Biochemist: What surface does this 88-residue minibinder cover on the organic hydroperoxide resistance protein-like protein of Mycoplasma pneumoniae?

Target: MAVIYKTTAHASAGREGVVQTVDGFTVSLAFPKPGATHQDKNNPEQLFASAYAGCFSQAVRVVLQQHQLQLATQPIVGVSVELHDQDGLFHIKAGVELAITGVDQTTAQTVITAAHAMCPFSRLIKPENFLGLTLNGAKL

Starting binder: GGRKRLTQEEYAEFLQALFAVAEQVPSKRKAGRAQTILRDFLREVFEDGGKHFDALAEEMKEQVKPLLSEDQFAQVERIAERIERRLQ

Co-folded model of the target and the binder:
Amino acid sequence: MAVIYKTTAHASAGREGVVQTVDGFTVSLAFPKPGATHQDKNNPEQLFASAYAGCFSQAVRVVLQQHQLQLATQPIVGVSVELHDQDGLFHIKAGVELAITGVDQTTAQTVITAAHAMCPFSRLIKPENFLGLTLNGAKL
Amino acid sequence: GGRKRLTQEEYAEFLQALFAVAEQVPSKRKAGRAQTILRDFLREVFEDGGKHFDALAEEMKEQVKPLLSEDQFAQVERIAERIERRLQ
């Protein structure tokens, strides 16, 4: 067993404060506003979606390399995050989509499912909080 | 027949084409906002079979135009025309 990377993030004041990592990544936080954009601030849901999308995108790249596939156009990974309120008890759900061309449908399905099995964030998220996989616009 | 729908392959191809335009935008914040507008547009067109294409396209164009150069916006317009032809 080996730890190959460790980082720490600190925050105070919740969504009215700042998140900062030990290596200087910094984000000012806010609550999500319906229909509004966050000009200079972000929220934890965006940070999770971004982290998950990056992780999954790398997993897709590794799976393509394992299958010796070189695509003319890079696949696009998207992560949707929903914030749910059940009588004051908050939870998030997340889903993953992949847009990929240059392979047949069977291969595309293999890529997204293998990437899902490989991605550390997919393996971390509880099944009851997972919204599913969407491939090229169609939910699996 | 009726109005055609985008296939899954067409959805992915058009999404990649639209994102390639947004990636030309130097500002990362503006590029990300453009990607969101373009993705939401294409997803709605895909899901509703293009029933409301004209309204969705006009809304998308108004929202994305301030984020793009004149050339980049023209590229989006040409892609939207290609989508419209595929729906016919």
């Amino acid at each position: 067993m080996a730890v190959i990377y460790k980082t720490t993030a600190h925050a105070s004041a919740g969504r009215e404060g700042v998140v900062q990592t030990v290596d200087g990544f910094t984000v000012s936080l806010a609550f999500p506003k319906p229909g509004a954009t966050h000009q200079d601030k972000n929220n934890p849901e965006q940070l999770f979606a971004s982290a998950y999308a990056g992780c999954f995108s790398q997993a897709v790249r590794v799976v393509l390399q394992q299958h010796q596939l070189q695509l003319a156009t890079q696949p696009i990974v998207g992560v949707s995050v929903e914030l749910h309120d059940q009588d004051g008890l908050f939870h998030i759900k997340a889903g993953v989509e992949l847009a990929i061309t240059g392979v047949d449908q069977t291969t595309a399905q293999t890529v997204i499912t293998a990437a899902h099995a490989m991605c550390p964030f997919s393996r971390l998220i509880k099944p009851e909080n997972f919204l599913g996989l969407t491939l090229n616009g169609a939910k699996l | 027949g009726g109005r055609k729908r985008l296939t899954q392959e067409e959805y992915a191809e058009f999404l990649q084409a639209l994102f390639a335009v947004a990636e030309q935008v130097p500002s990362k914040r503006k590029a990300g906002r453009a990607q969101t507008i373009l993705r939401d547009f294409l997803r709605e067109v895909f899901e509703d079979g293009g029933k409301h294409f004209d309204a969705l396209a006009e809304e998308m164009k108004e929202q994305v135009k301030p984020l793009l150069s004149e050339d980049q916006f023209a590229q989006v317009e040409r892609i939207a025309e290609r989508i419209e032809r595929r729906l016919q």

Structural biologist: A patch of strands and loops. The binder's first helix lies across target Ile76, Ala99, Thr101 and the Asn136 to Ala138 loop, while its second reaches target Gly137, His38 and Gln39. All structures and binding effects here are computed, not measured.

Biochemist: Trial 1 changes Gln8 to Leu, Glu9 to Ser and Arg29 to Tyr. Which way does binding move?

Structural biologist: Sharply downward, by prediction. Originally, binder Gln8 rests against target Asn136 and Ala138, Glu9 grazes target Thr101, and Arg29 hydrogen-bonds to the target's His38 backbone. The variant has no reliable placement, and no single mutation can be blamed.

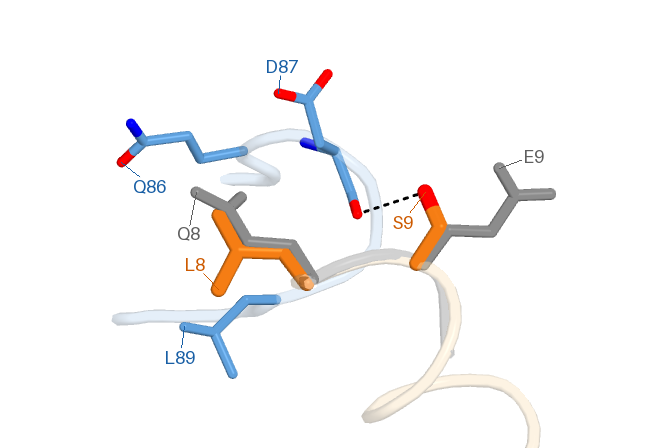
Gln8 to Leu and Glu9 to Ser, with the old binder overlaid on the new pose, old side chains gray, new ones orange, and target Gln86, Asp87 and Leu89 blue. These views use one predicted model apiece and draw its polar contacts as dashes; only those that persist from model to model count as bonds in the text.

Biochemist: Trial 2 changes Gln8 to Ser and Tyr11 to Thr. Does it retain, exceed or fall short of the starting binding?

Structural biologist: It is predicted to fall far short. Both first-helix residues lie against the target loop around Asn136. Shorter side chains may not reach it, though no dependable pose emerges.

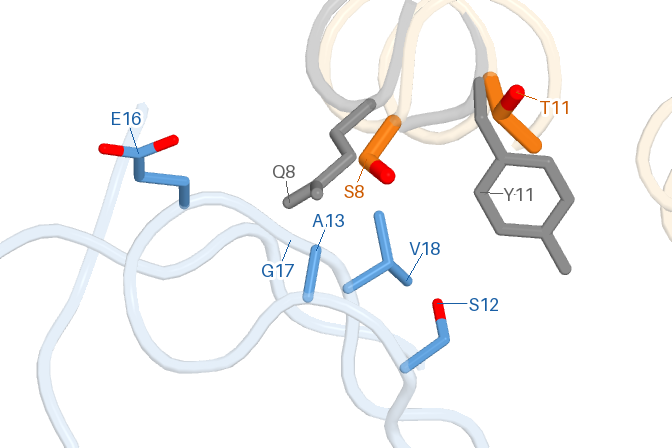
Gln8 to Ser and Tyr11 to Thr, with the old binder overlaid on the new pose near target Ser12, Glu16 and Val18.

Biochemist: Is trial 3, Leu38 to Phe, Phe41 to Trp and Glu44 to Gln, an upgrade?

Structural biologist: Yes, a slight predicted upgrade, and it becomes the incumbent. None of these second-helix positions touches the target steadily, before or after. Larger aromatics might fill out the binder's core, but the contacts offer no explanation.

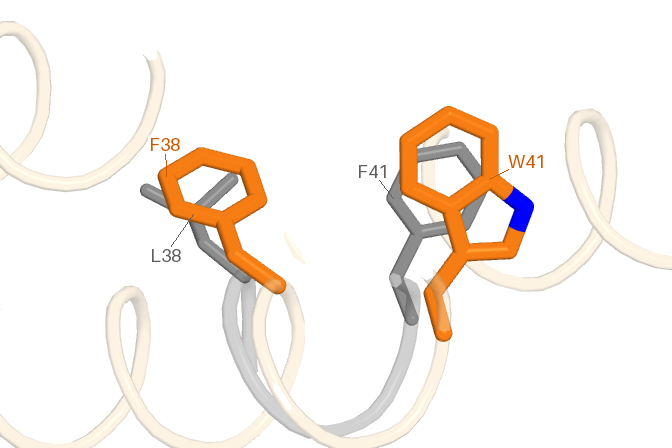
Leu38 to Phe and Phe41 to Trp, with no target residue close enough to draw.

Biochemist: Trial 4 makes Ala12 to Tyr, Phe19 to Val and Arg29 to Leu. Where does binding go?

Structural biologist: Steeply downward in the model, with no trustworthy pose. Binder Ala12 sits against target Ala99 and Asn136, Phe19 covers target Ile76, and Arg29 only brushes the target. Tyrosine may crowd a snug site and valine may give up hydrophobic contact, but their effects aren't separated.

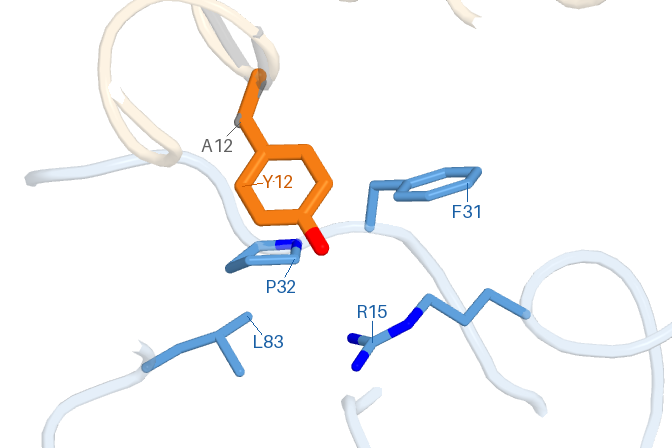
Ala12 to Tyr, with the old binder overlaid on the new pose near target Arg15, Phe31, Pro32 and Leu83.

Biochemist: How does trial 5, Ile37 to Ala and Arg43 to Ser, compare with the incumbent?

Structural biologist: Its predicted binding exceeds the incumbent's, so both mutations carry forward. Binder position 37 has no steady target contact either way. Arg43 has a salt bridge to target Glu97 that serine loses, while binder Phe46 gains contact with target Ala138. Perhaps the smaller residues let the second helix settle differently.

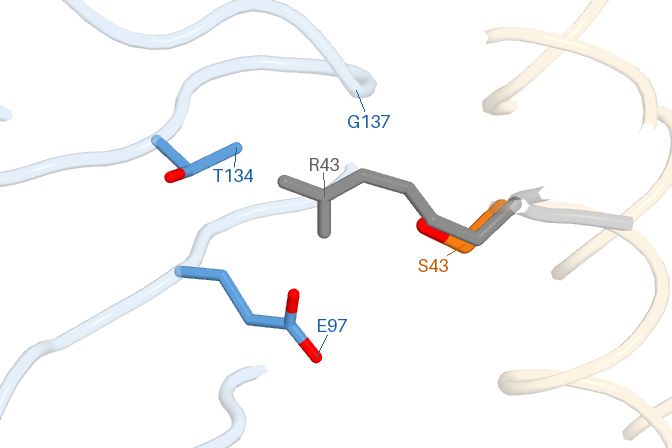
Arg43 to Ser, with target Glu97, Thr134 and Gly137.

Biochemist: Is trial 6, Gln8 to Phe alone, an upgrade?

Structural biologist: No, it's a large predicted downgrade. In the incumbent, Gln8 hydrogen-bonds to target Gln105 besides touching Asn136 and Ala138. With phenylalanine, the binder has no convincing placement. I infer that this site suits a polar amide better than a bulky ring.

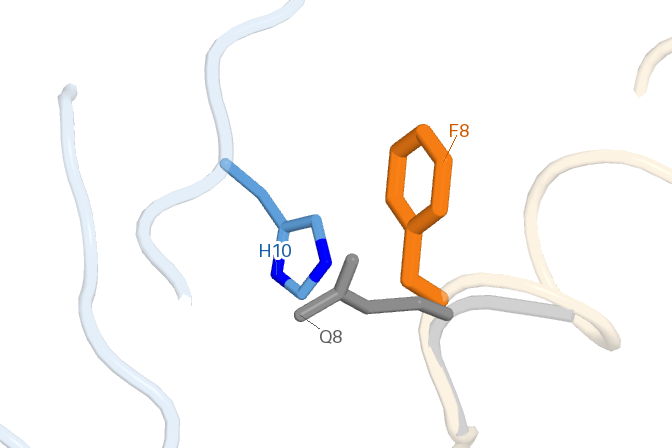
Gln8 to Phe, with the old binder overlaid on the new pose near target His10.

Biochemist: Which direction does trial 7, Lys28 to His, take?

Structural biologist: Upward: computed binding improves, making this the incumbent. Neither side chain at this second-helix position steadily meets the target, so the contacts leave the gain unexplained.

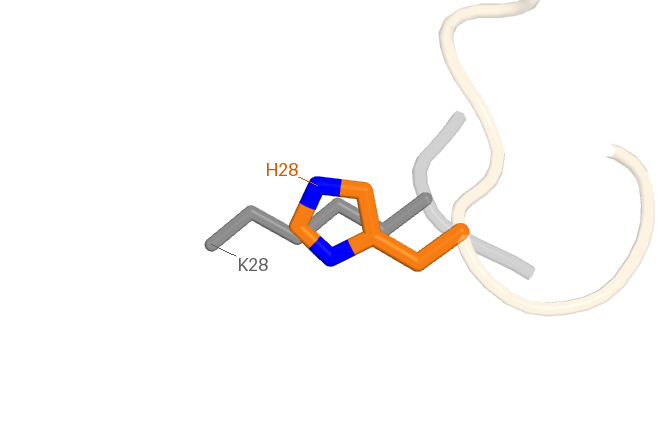
Lys28 to His, with no target residue close enough to draw.

Biochemist: Does trial 8, Tyr11 to Ser and Gln16 to Val, match, beat or trail the incumbent?

Structural biologist: It is expected to trail far behind. Binder Tyr11 covers target Asn136 and Gly137. Gln16 nestles among target Thr73, Ile76 and Thr101, hydrogen-bonding to Thr101 and the Gln74 backbone. Valine's side chain cannot make those bonds and serine lacks the ring, which may be why no clear pose appears.

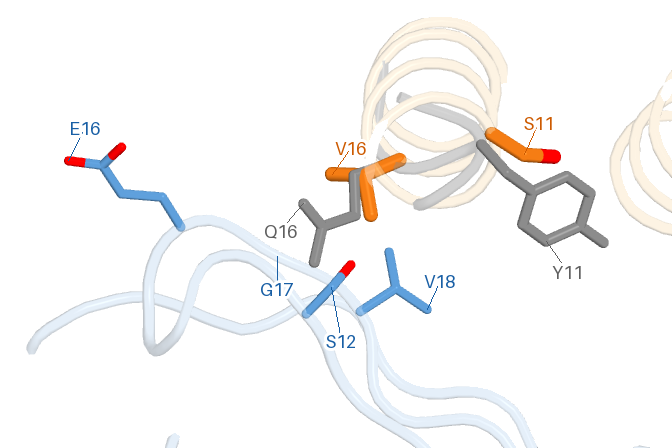
Gln16 to Val and Tyr11 to Ser, with the old binder overlaid on the new pose near target Ser12, Glu16 and Val18.

Biochemist: Trial 9 returns Gln44 to Glu. An upgrade?

Structural biologist: No, a predicted sideways move, so Gln44 stays. Neither residue holds a target contact. Elsewhere, binder Gln8 loses its bond to target Gln105, and binder Glu13 and Phe46 leave target Thr101 and Ala138 respectively, suggesting those contacts are dispensable.

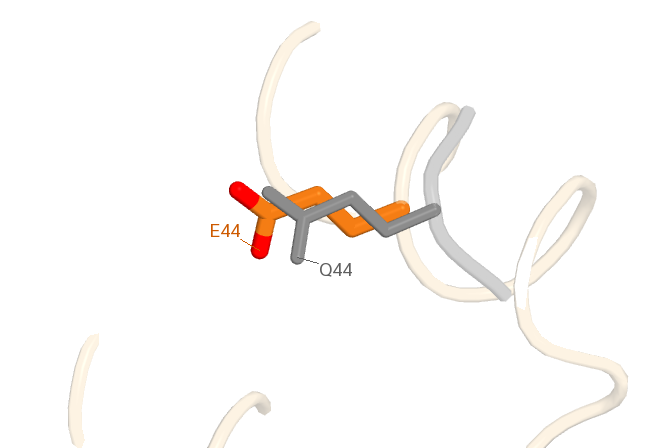
Gln44 to Glu, with no target residue close enough to draw.

Biochemist: Trial 10 changes Tyr11 to Asn and Gln16 to Asn. How does binding shift?

Structural biologist: Far downward, by prediction, and the pose is uncertain. Asparagine keeps the amide of binder Gln16 but may be too short to bridge target Gln74 and Thr101. The Tyr11 ring also disappears from the target loop, so either loss could be responsible.

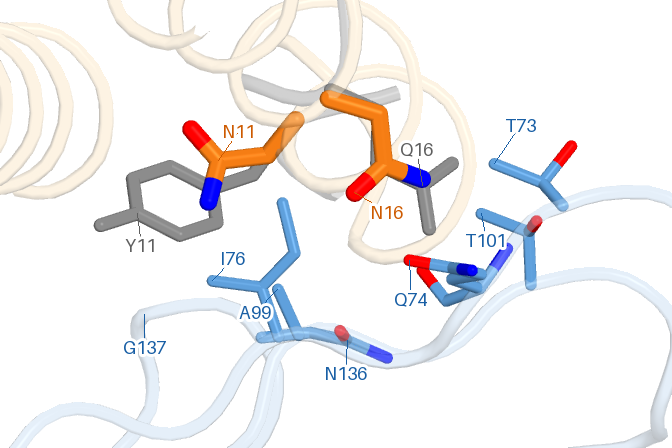
Gln16 to Asn and Tyr11 to Asn, with target Gln74, Ile76, Thr101, Asn136 and Gly137.

Biochemist: Where does trial 11, Arg33 to Lys, stand against the incumbent?

Structural biologist: It retains about the same modelled binding, and the incumbent stays. On the second helix, arginine just skims target Thr37. Lysine keeps the charge and drops that contact, apparently a minor one.

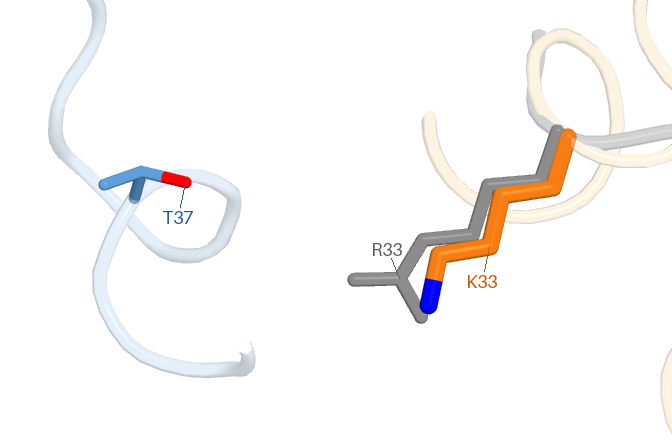
Arg33 to Lys, with target Thr37.

Biochemist: Is trial 12, Ala37 to Thr and Arg39 to His, an upgrade?

Structural biologist: No, the prediction is a sideways move, and neither is kept. Binder position 37 still lacks steady contact. The salt bridge from binder Arg39 to target Glu97 becomes a histidine hydrogen bond, and binder Tyr11 also bonds to Glu97, possibly compensating.

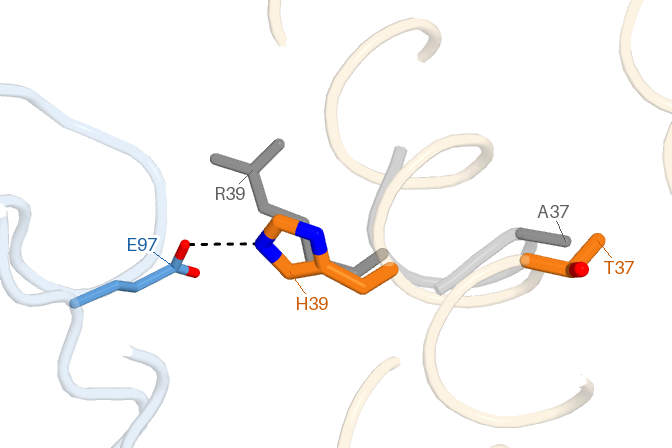
Arg39 to His and Ala37 to Thr, with target Glu97.

Biochemist: Which way does trial 13, Phe46 to Tyr, move binding?

Structural biologist: Slightly downward in the model, so Phe46 stays. Both rings lie against target Gly137 and Ala138, where the added hydroxyl may be less comfortable. Binder Gln8 loses its bond to target Gln105, but that also happens in trial 9 without evident cost.

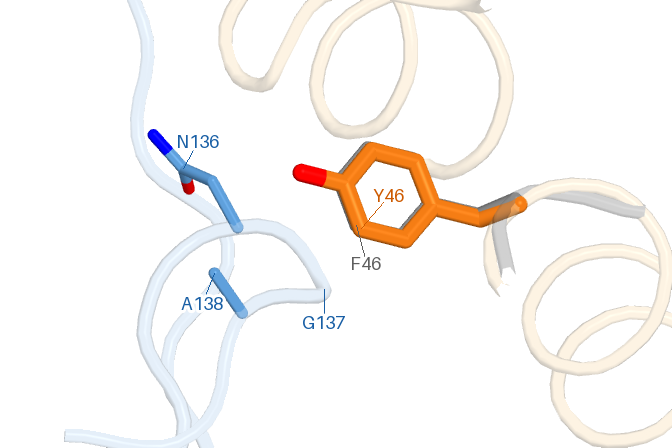
Phe46 to Tyr, with target Asn136, Gly137 and Ala138.

Biochemist: Does trial 14, Arg29 to Gln, retain, exceed or fall short of the incumbent's binding?

Structural biologist: It is predicted to roughly retain it, leaving the incumbent in place. Arginine only grazes the target loop from Gln39 to Asn42. Glutamine rests against target Gln39 and hydrogen-bonds to its backbone, with no apparent benefit.

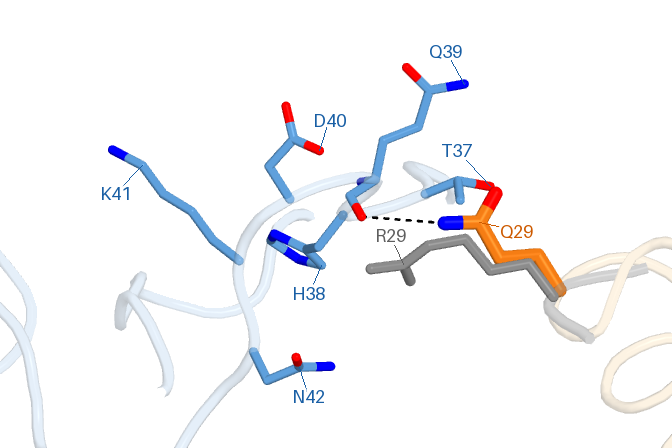
Arg29 to Gln, with target residues Thr37 through Asn42.

Biochemist: Which design is best overall?

Structural biologist: The one from trial 7, carrying Lys28 to His, Ile37 to Ala, Leu38 to Phe, Phe41 to Trp, Arg43 to Ser and Glu44 to Gln. Its predicted binding is far better than the start's, with moderate confidence in the interface.

Final binder: GGRKRLTQEEYAEFLQALFAVAEQVPSHRKAGRAQTAFRDWLSQVFEDGGKHFDALAEEMKEQVKPLLSEDQFAQVERIAERIERRLQ

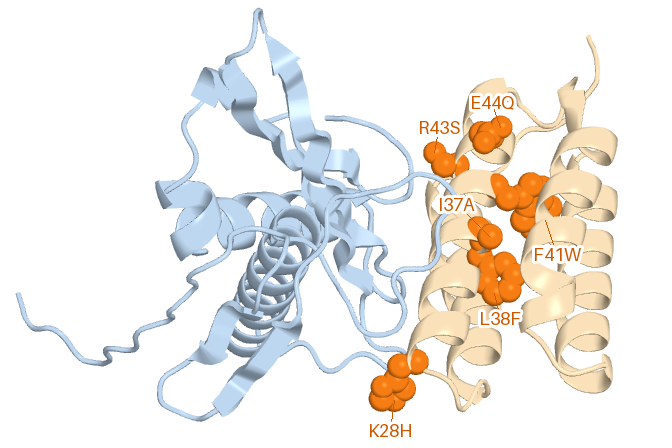
The final complex, with the target pale blue, the binder pale orange and side chains differing from the start as orange spheres.

Biochemist: What does this target want from a binder?

Structural biologist: The predictions favor preserving the first helix's face: polar Gln8 and aromatic Tyr11 at the target's Asn136 loop, small Ala12 against target Ala99, hydrophobic Leu15 and Phe19 over target Ile76, and Gln16's long amide reaching target Gln74 and Thr101. Of these, only Gln8 is changed alone, and Leu15 is untested.

On the second helix, they favor a charged or hydrogen-bonding partner for target Glu97 at position 39 and, slightly, phenylalanine over tyrosine at 46. The gains come from this helix, mostly at positions without steady target contact. The predictions argue against a bulky ring at binder position 8 and, less certainly, against enlarging Ala12 or shortening Tyr11, Gln16 or Phe19.